# Changing an antibody Fv against a tautomerase family protein

The binder covers a surface of helices and adjoining loops on a tautomerase family protein from Bacteroidota, where charged and polar side chains lie among nonpolar ones. All structures and outcomes here are computed predictions, and none has been measured.

Target sequence: MPLIRISLSDSYQQETIDLVSSAIHQALIDVFRIPKDDYFHIIECLNEKYLKYPETYLGIKHSSKIVYIHIFAAKGRTIKQKKLLYKAITDNINADASIPPNEVIILLNEIEGKENWSFGNGAIQNPKHI

Starting antibody Fv: VH: EVKLEESGAELVRPGASVTLSCAASGYTFTDYLIHWVKQPPVGGLEWIGTLLAEKDIPAYNQNFKGRATLTADKSSSTAYMELRSLTSEDSAVYYCTRGERSKGEKPTAYRFAYWGQGTSVTVSS VL: DIQMTQSPSSLSASLGGKVTITCQSSQDIGKYLGWYQHKPGKGPRLLIHYADKLAPDIPSRFSGSGSGRDYSFSISNLEPEDTATYYCLQKYEGPLTFGAGTKLELK

In silico complex, binder last:
Amino acid sequence: MPLIRISLSDSYQQETIDLVSSAIHQALIDVFRIPKDDYFHIIECLNEKYLKYPETYLGIKHSSKIVYIHIFAAKGRTIKQKKLLYKAITDNINADASIPPNEVIILLNEIEGKENWSFGNGAIQNPKHI
Amino acid sequence: EVKLEESGAELVRPGASVTLSCAASGYTFTDYLIHWVKQPPVGGLEWIGTLLAEKDIPAYNQNFKGRATLTADKSSSTAYMELRSLTSEDSAVYYCTRGERSKGEKPTAYRFAYWGQGTSVTVSS
Amino acid sequence: DIQMTQSPSSLSASLGGKVTITCQSSQDIGKYLGWYQHKPGKGPRLLIHYADKLAPDIPSRFSGSGSGRDYSFSISNLEPEDTATYYCLQKYEGPLTFGAGTKLELK
């Protein structure tokens, strides 16, 4: 069920972008235990002039290689699960797409209640999974 | 036991193409990436690219993009690299190596622990 | 691309001795560096990963250290089997890049 928005430079090759998307999805399967077919990704490939970032934030360096990841997921995961997810996403992206770990920024937005989602037909659905 | 078995030595003419193979065993082939590395007779090792076997997604070092093609046959657990338009500078030993896991387990700290024995390619006029 | 400057290019050492090899990266690589032993006719052998972690089944006489841009690799109590070429590899950012190698001979 989670919806993921990925924002990164259009200087990345399409194949690299596909590896990033796959890496994130695998981390969600492994750590958040989502069904493999719950693959909802929006990928925004932007000219570098539209990607703004601090060159150093909290001692962490960033560049035009930055990858912004917004995750909209159902409420209920623990802090330990969230820490494991952030690590898994970052490690998978580095392993699969060769992007430096410091370039990966993750924001997790939790949504309470299935009434805050609609997967089509203008209706609230009752999926059998969280 | 994880094993990567590479194809035999190749002697080829300039301008030709060659396809090298890397047969994997001892693990689930589609769970990992396969990387290819060039060792010229003089100089250091050079990374060529990677393939996510599960989804057939390659990524290339820019130096090899357009000349190298990475593919896999899932049914035989075999990765392939085709090199085209060969020159004497392509004379080298070529290795395959298993990259990071792509699914199912936590990433391990032991990156590139398993390598093939290498395939010698000689380009002569 | 990240350049890895490895030194020395070659060295000779005595059995039972110690050697140290260095790699300097062109930028901070966050300890995403491995050390490999390579012998002719065989694939490279992973010795050290994440700059300072011993790989499985590797004797503790092999060691690594460093951070940022500066990394070191040492072999103590040298044995005849240590005759090989040694490489560092950065895995921080693609394209993945190796040092030029260090040829070690034992006398």

Numbering is sequential along each chain. Every step is compared with the working design, initially the starting Fv.

## Light-chain Y92W

Q: Light-chain Tyr92 in CDR-L3 rests on target Pro100 and Pro101 and hydrogen-bonds to target Asn102 and, through backbone, Asn94. What does tryptophan do here?

A: It ranks higher and joins the working design. Trp92 keeps the backbone bond and proline contacts, and now packs against Asn102. Its broader ring may cover this patch better, though CDR-H3 contacts also shift, including a new salt bridge from heavy-chain Arg101 to target Asp96.

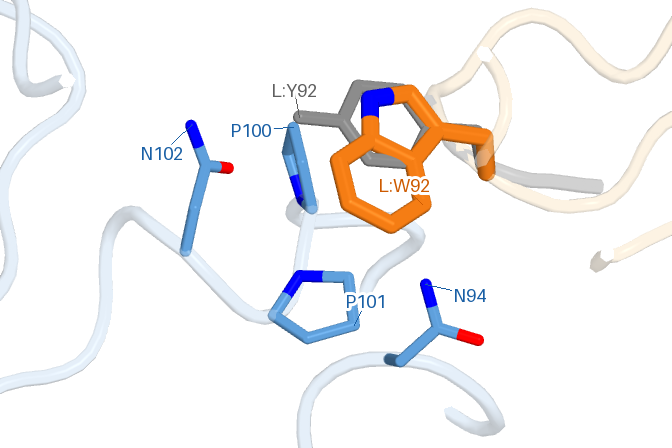
Light-chain Y92W, with the old side chain gray, the new one orange, and target Asn94, Pro100, Pro101 and Asn102 blue. Only one of the repeated predictions is pictured each time, with dashes for its possible hydrogen bonds; the text follows the consensus of the predictions, so the two can differ.

## Heavy-chain R111L

Q: Heavy-chain Arg111 in CDR-H3 hydrogen-bonds to target Asn94 and lies against Ala95. How does leucine compare?

A: The two rank about level, so arginine stays. Leucine makes no lasting target contact, which suggests that the arginine's contacts bring little net benefit.

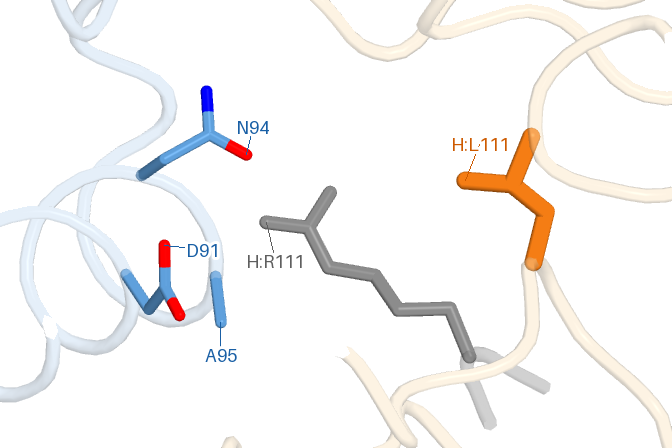
Heavy-chain R111L beside target Asp91, Asn94 and Ala95.

## Light-chain K91V

Q: Light-chain Lys91 in CDR-L3 makes a backbone hydrogen bond to target Asn94. What happens with valine?

A: Valine outperforms lysine in silico and is carried forward. The backbone bond persists, while heavy-chain Lys103 loses a salt bridge to target Asp30, so the contacts do not explain the gain. A compact, branched side chain may support the loop better.

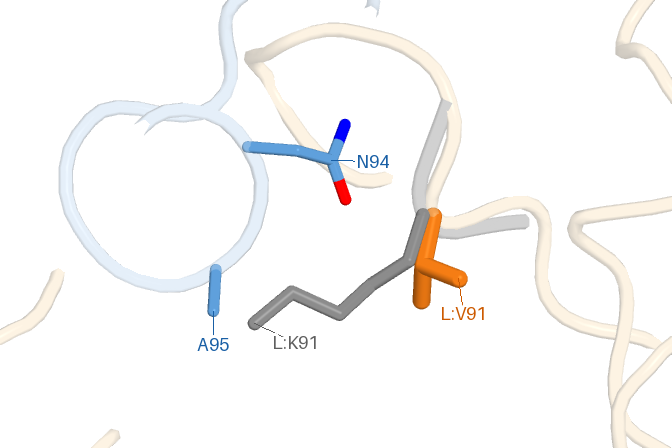
Light-chain K91V near target Asn94 and Ala95.

## Heavy-chain G104D/T108V and light-chain W92Y

Q: In CDR-H3, heavy-chain Gly104 grazes target Leu84, Lys87 and Ala88, and heavy-chain Thr108 has no regular partner. What if they become aspartate and valine, while light-chain Trp92, on the target's proline pair, reverts to tyrosine?

A: The ranking hardly moves, and none of the changes is kept. Asp104 skims target Val31 and Leu84, Val108 skims target Lys87 and Asp91, and Tyr92 recovers its hydrogen bond to target Asn102. The heavy-chain changes might offset the loss of tryptophan, but their separate effects are unknown.

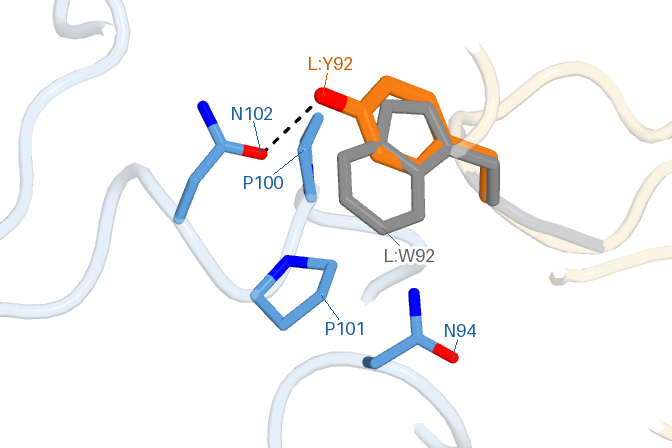
Light-chain W92Y with target Asn94, Pro100, Pro101 and Asn102.

## Heavy-chain L33R

Q: Heavy-chain Leu33 in CDR-H1 sits against target Asp96. How does arginine fare there?

A: It ranks lower, and leucine remains. Arg33 keeps the contact and adds a salt bridge to Asp96, while CDR-H3 gains hydrogen bonds to target Asn92 and Lys87. Fitting a longer, charged side chain into this space may cost more than those bonds return.

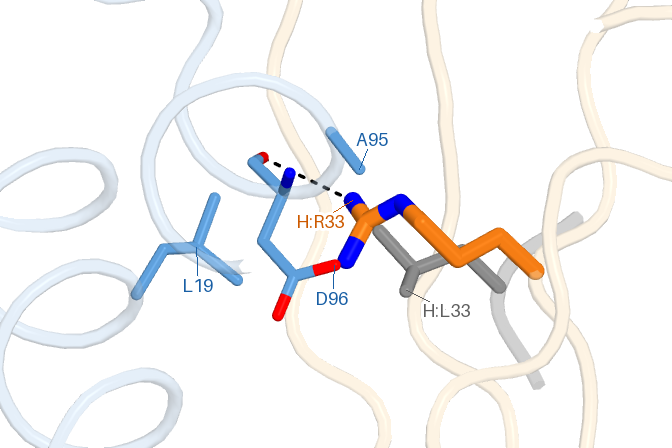
Heavy-chain L33R beside target Leu19, Ala95 and Asp96.

## Light-chain Y32N

Q: Light-chain Tyr32 in CDR-L1 lies across target Asn94 and Pro101. What follows from a change to asparagine?

A: The change is predicted to destabilize the complex greatly and is dropped. Asn32 has no persistent contact with the target, probably because its short amide cannot reach the surface that the ring covers.

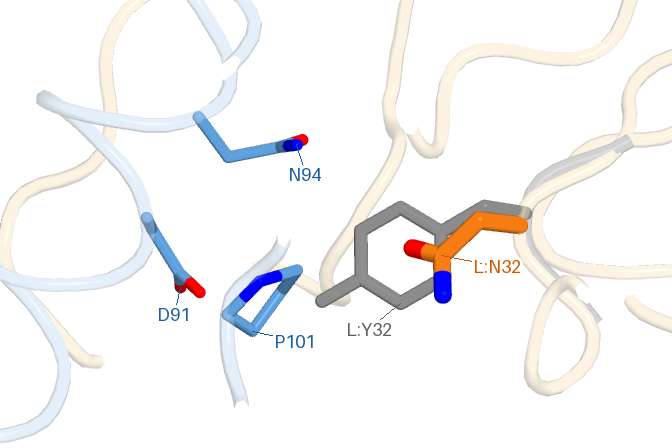
Light-chain Y32N with target Asp91, Asn94 and Pro101.

## Heavy-chain I57Y

Q: Heavy-chain Ile57 in CDR-H2 meets Glu15, Asp18 and Leu19 on a target helix. What does tyrosine do in its place?

A: It performs much the same in silico, so isoleucine stays. Tyr57 trades Glu15 for target Ser22, and heavy-chain Lys106 gains a hydrogen bond to target Asn92. The helix seems to accept either side chain.

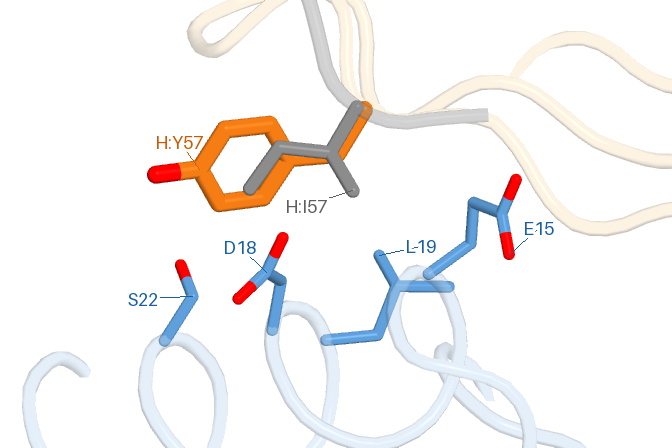
Heavy-chain I57Y along target Glu15, Asp18, Leu19 and Ser22.

## Light-chain V91G

Q: Light-chain Val91 reaches target Asn94 through a backbone hydrogen bond. How does glycine compare?

A: Glycine underperforms in silico, and valine is retained. The backbone bond survives, but heavy-chain Arg111 loses its bond to Asn94, while heavy-chain Ala109 meets target Ala95. Since lysine, valine and glycine all make the backbone bond, valine's advantage may lie in steadying the neighboring loops with modest bulk.

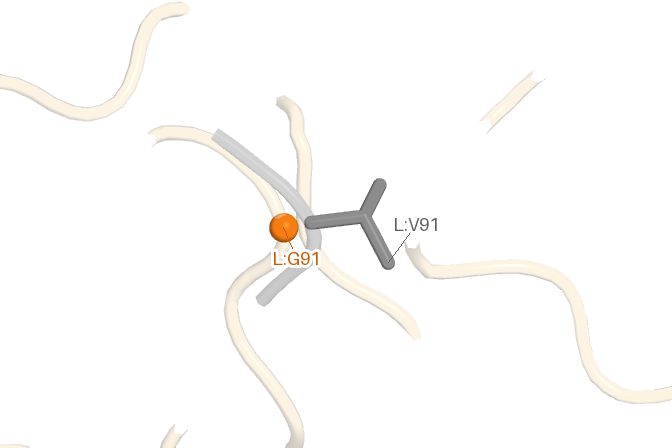
Light-chain V91G, with no target residue near enough to draw.

## Heavy-chain R101W

Q: Heavy-chain Arg101 in CDR-H3 leans on target Gln26 and forms a salt bridge with target Asp96. What happens with tryptophan?

A: The variant ranks far lower and is set aside. Trp101 finds no stable partner on the target. A rigid, neutral ring probably cannot replace a flexible, positive side chain at this acidic patch.

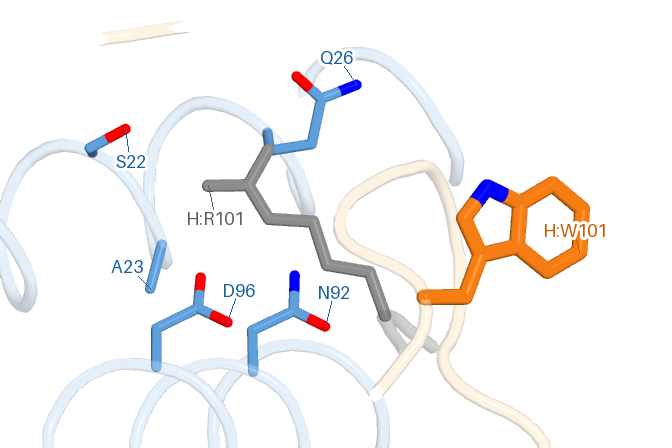
Heavy-chain R101W near target Ser22, Gln26, Asn92 and Asp96.

## Heavy-chain P58L/E100L and light-chain L96I

Q: Heavy-chain Pro58 in CDR-H2 contacts target Glu15, heavy-chain Glu100 in CDR-H3 brushes target Ala95, and light-chain Leu96 in CDR-L3 just reaches target Ser98. What if the first two become leucine and the third isoleucine?

A: The combination underperforms by a wide margin in silico and is discarded. The Fv cannot be placed reliably on the target, so there are no new contacts to interpret. Altered loop shapes are a possible cause, but no single change can be blamed.

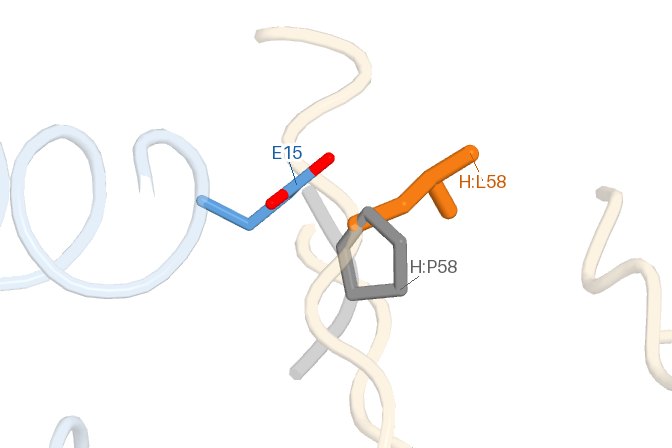
Heavy-chain P58L beside target Glu15.

## Light-chain G94Y

Q: Light-chain Gly94 in CDR-L3 shares a backbone-to-backbone hydrogen bond with target Ser98. How does tyrosine fare?

A: It is predicted to destabilize the complex severely, so glycine stays. Tyr94 packs against Ser98 without that bond, and heavy-chain Lys65 in the framework loses its hydrogen bond to target Gln13. Glycine probably permits a close approach of the backbones that a bulky ring prevents.

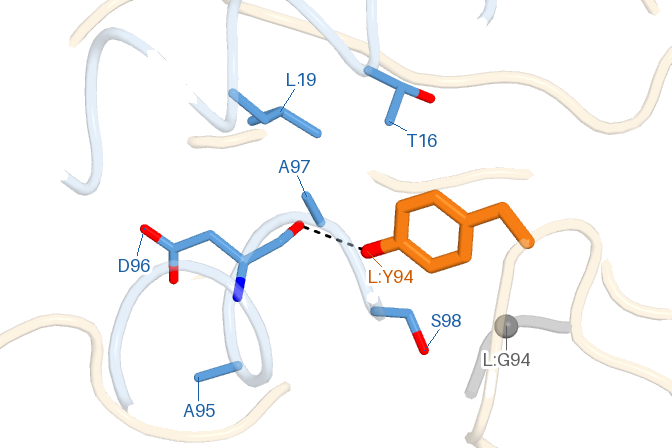
Light-chain G94Y with target Thr16, Leu19 and Ala95 through Ser98.

## Heavy-chain R101Q/S102A/G104A

Q: Heavy-chain Arg101 engages target Gln26 and Asp96. Its neighbor Ser102 touches target Asp91 and makes a backbone hydrogen bond to Asn92, while heavy-chain Gly104 grazes the same helix. What do glutamine, alanine and alanine do at these positions?

A: Together they rank far lower, leaving the working design unchanged. No dependable bound arrangement emerges. Loss of the arginine's charge would fit the R101W result, although either alanine could also disturb the loop.

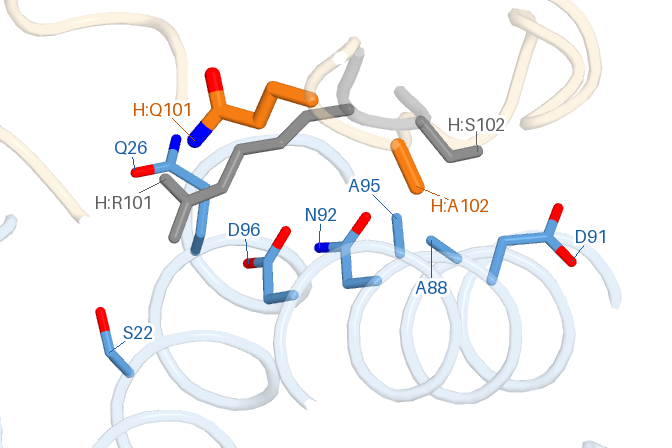
Heavy-chain R101Q/S102A near target Gln26, Asp91, Asn92 and Asp96.

## Heavy-chain K55R/P58A/K106E

Q: In CDR-H2, heavy-chain Lys55 lightly touches target Ser22 and heavy-chain Pro58 rests on target Glu15. In CDR-H3, heavy-chain Lys106 brushes target Asp91. What if they become arginine, alanine and glutamate?

A: This set is predicted to stabilize the complex greatly, and all three changes enter the working design. Arg55 lies against target Tyr39, while Ala58 and Glu106 only skim target Glu15 and Lys87, respectively. Target Asp30 gains a salt bridge with heavy-chain Arg101 and contact with heavy-chain Lys103. Arginine's flat guanidinium group may suit the tyrosine ring, and glutamate may suit the nearby lysine, but the credit cannot be divided.

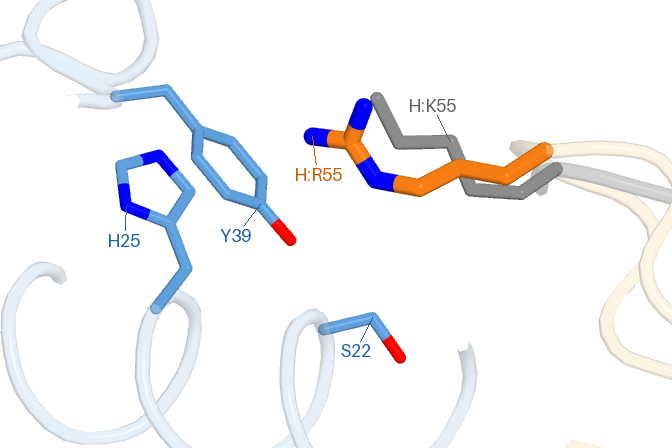
Heavy-chain K55R with target Ser22, His25 and Tyr39.

## Heavy-chain R55L/S102L and light-chain G94R

Q: Heavy-chain Arg55 contacts target Tyr39, heavy-chain Ser102 hydrogen-bonds to target Asp91 and Asn92, and light-chain Gly94 pairs with the backbone of target Ser98. What happens with leucine at the first two sites and arginine at the third?

A: The variant ranks far below the working design and is not kept. Its position on the target is too uncertain to assign contacts. Crowding at light-chain position 94 would fit G94Y, but removing the heavy-chain arginine or serine may matter too.

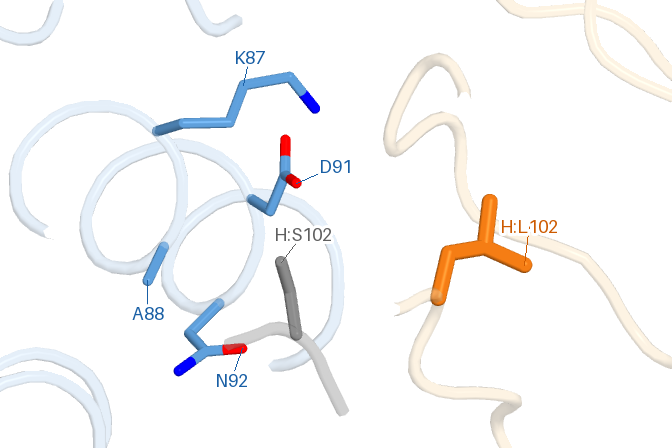
Heavy-chain S102L, overlaid on the earlier design's pose, with target Lys87, Ala88, Asp91 and Asn92.

## Heavy-chain L33F

Q: Heavy-chain Leu33 rests against target Asp96. How does phenylalanine compare?

A: It underperforms heavily in silico, so leucine stays. Phe33 touches target Leu19 as well as Asp96, which does not explain the drop. As arginine also ranks lower, the site may lack room for anything much larger than leucine.

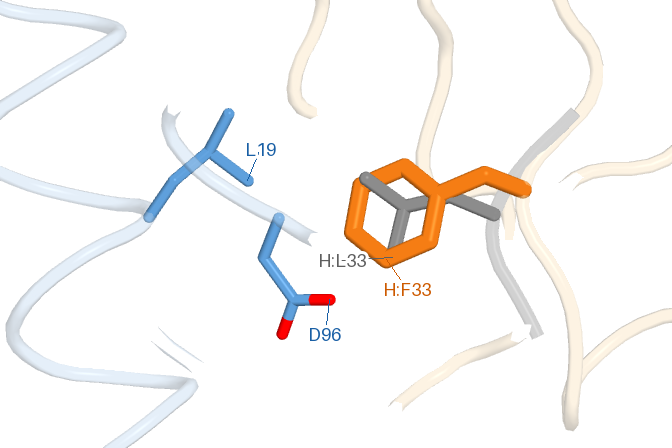
Heavy-chain L33F beside target Leu19 and Asp96.

## The resulting design and what the target wants

The best design combines light-chain K91V/Y92W with heavy-chain K55R/P58A/K106E. It ranks far higher than the start, and its interface is predicted with confidence.

Final sequence: VH: EVKLEESGAELVRPGASVTLSCAASGYTFTDYLIHWVKQPPVGGLEWIGTLLAERDIAAYNQNFKGRATLTADKSSSTAYMELRSLTSEDSAVYYCTRGERSKGEEPTAYRFAYWGQGTSVTVSS VL: DIQMTQSPSSLSASLGGKVTITCQSSQDIGKYLGWYQHKPGKGPRLLIHYADKLAPDIPSRFSGSGSGRDYSFSISNLEPEDTATYYCLQVWEGPLTFGAGTKLELK

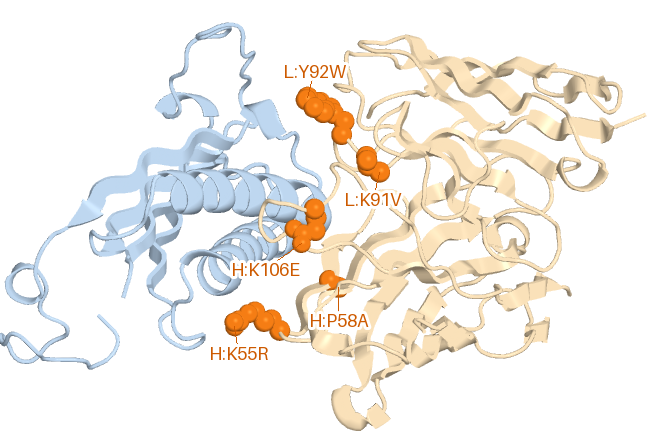
The whole final complex, with the target pale blue, the binder pale orange and side chains that differ from the start as orange spheres.

On the light chain, the predictions favor aromatic rings at positions 32 and 92 over the target's Asn94 and proline pair. They also favor compact valine at 91 and glycine at 94, where the backbone meets target Ser98.

On the heavy chain, they favor leucine at 33 against target Asp96 and arginine at 101 within reach of the target's aspartates. Heavy-chain Arg55, Ala58 and Glu106 are supported as a group. Heavy-chain Ser102 supplies modelled hydrogen bonds but is never changed alone, while positions 57 and 111 tolerate the replacements tried.

The predictions argue against adding bulk at heavy-chain 33 or light-chain 94, removing the ring at light-chain 32, and giving up the charge at heavy-chain 101. On this surface, extra contacts alone do not ensure stronger predicted binding.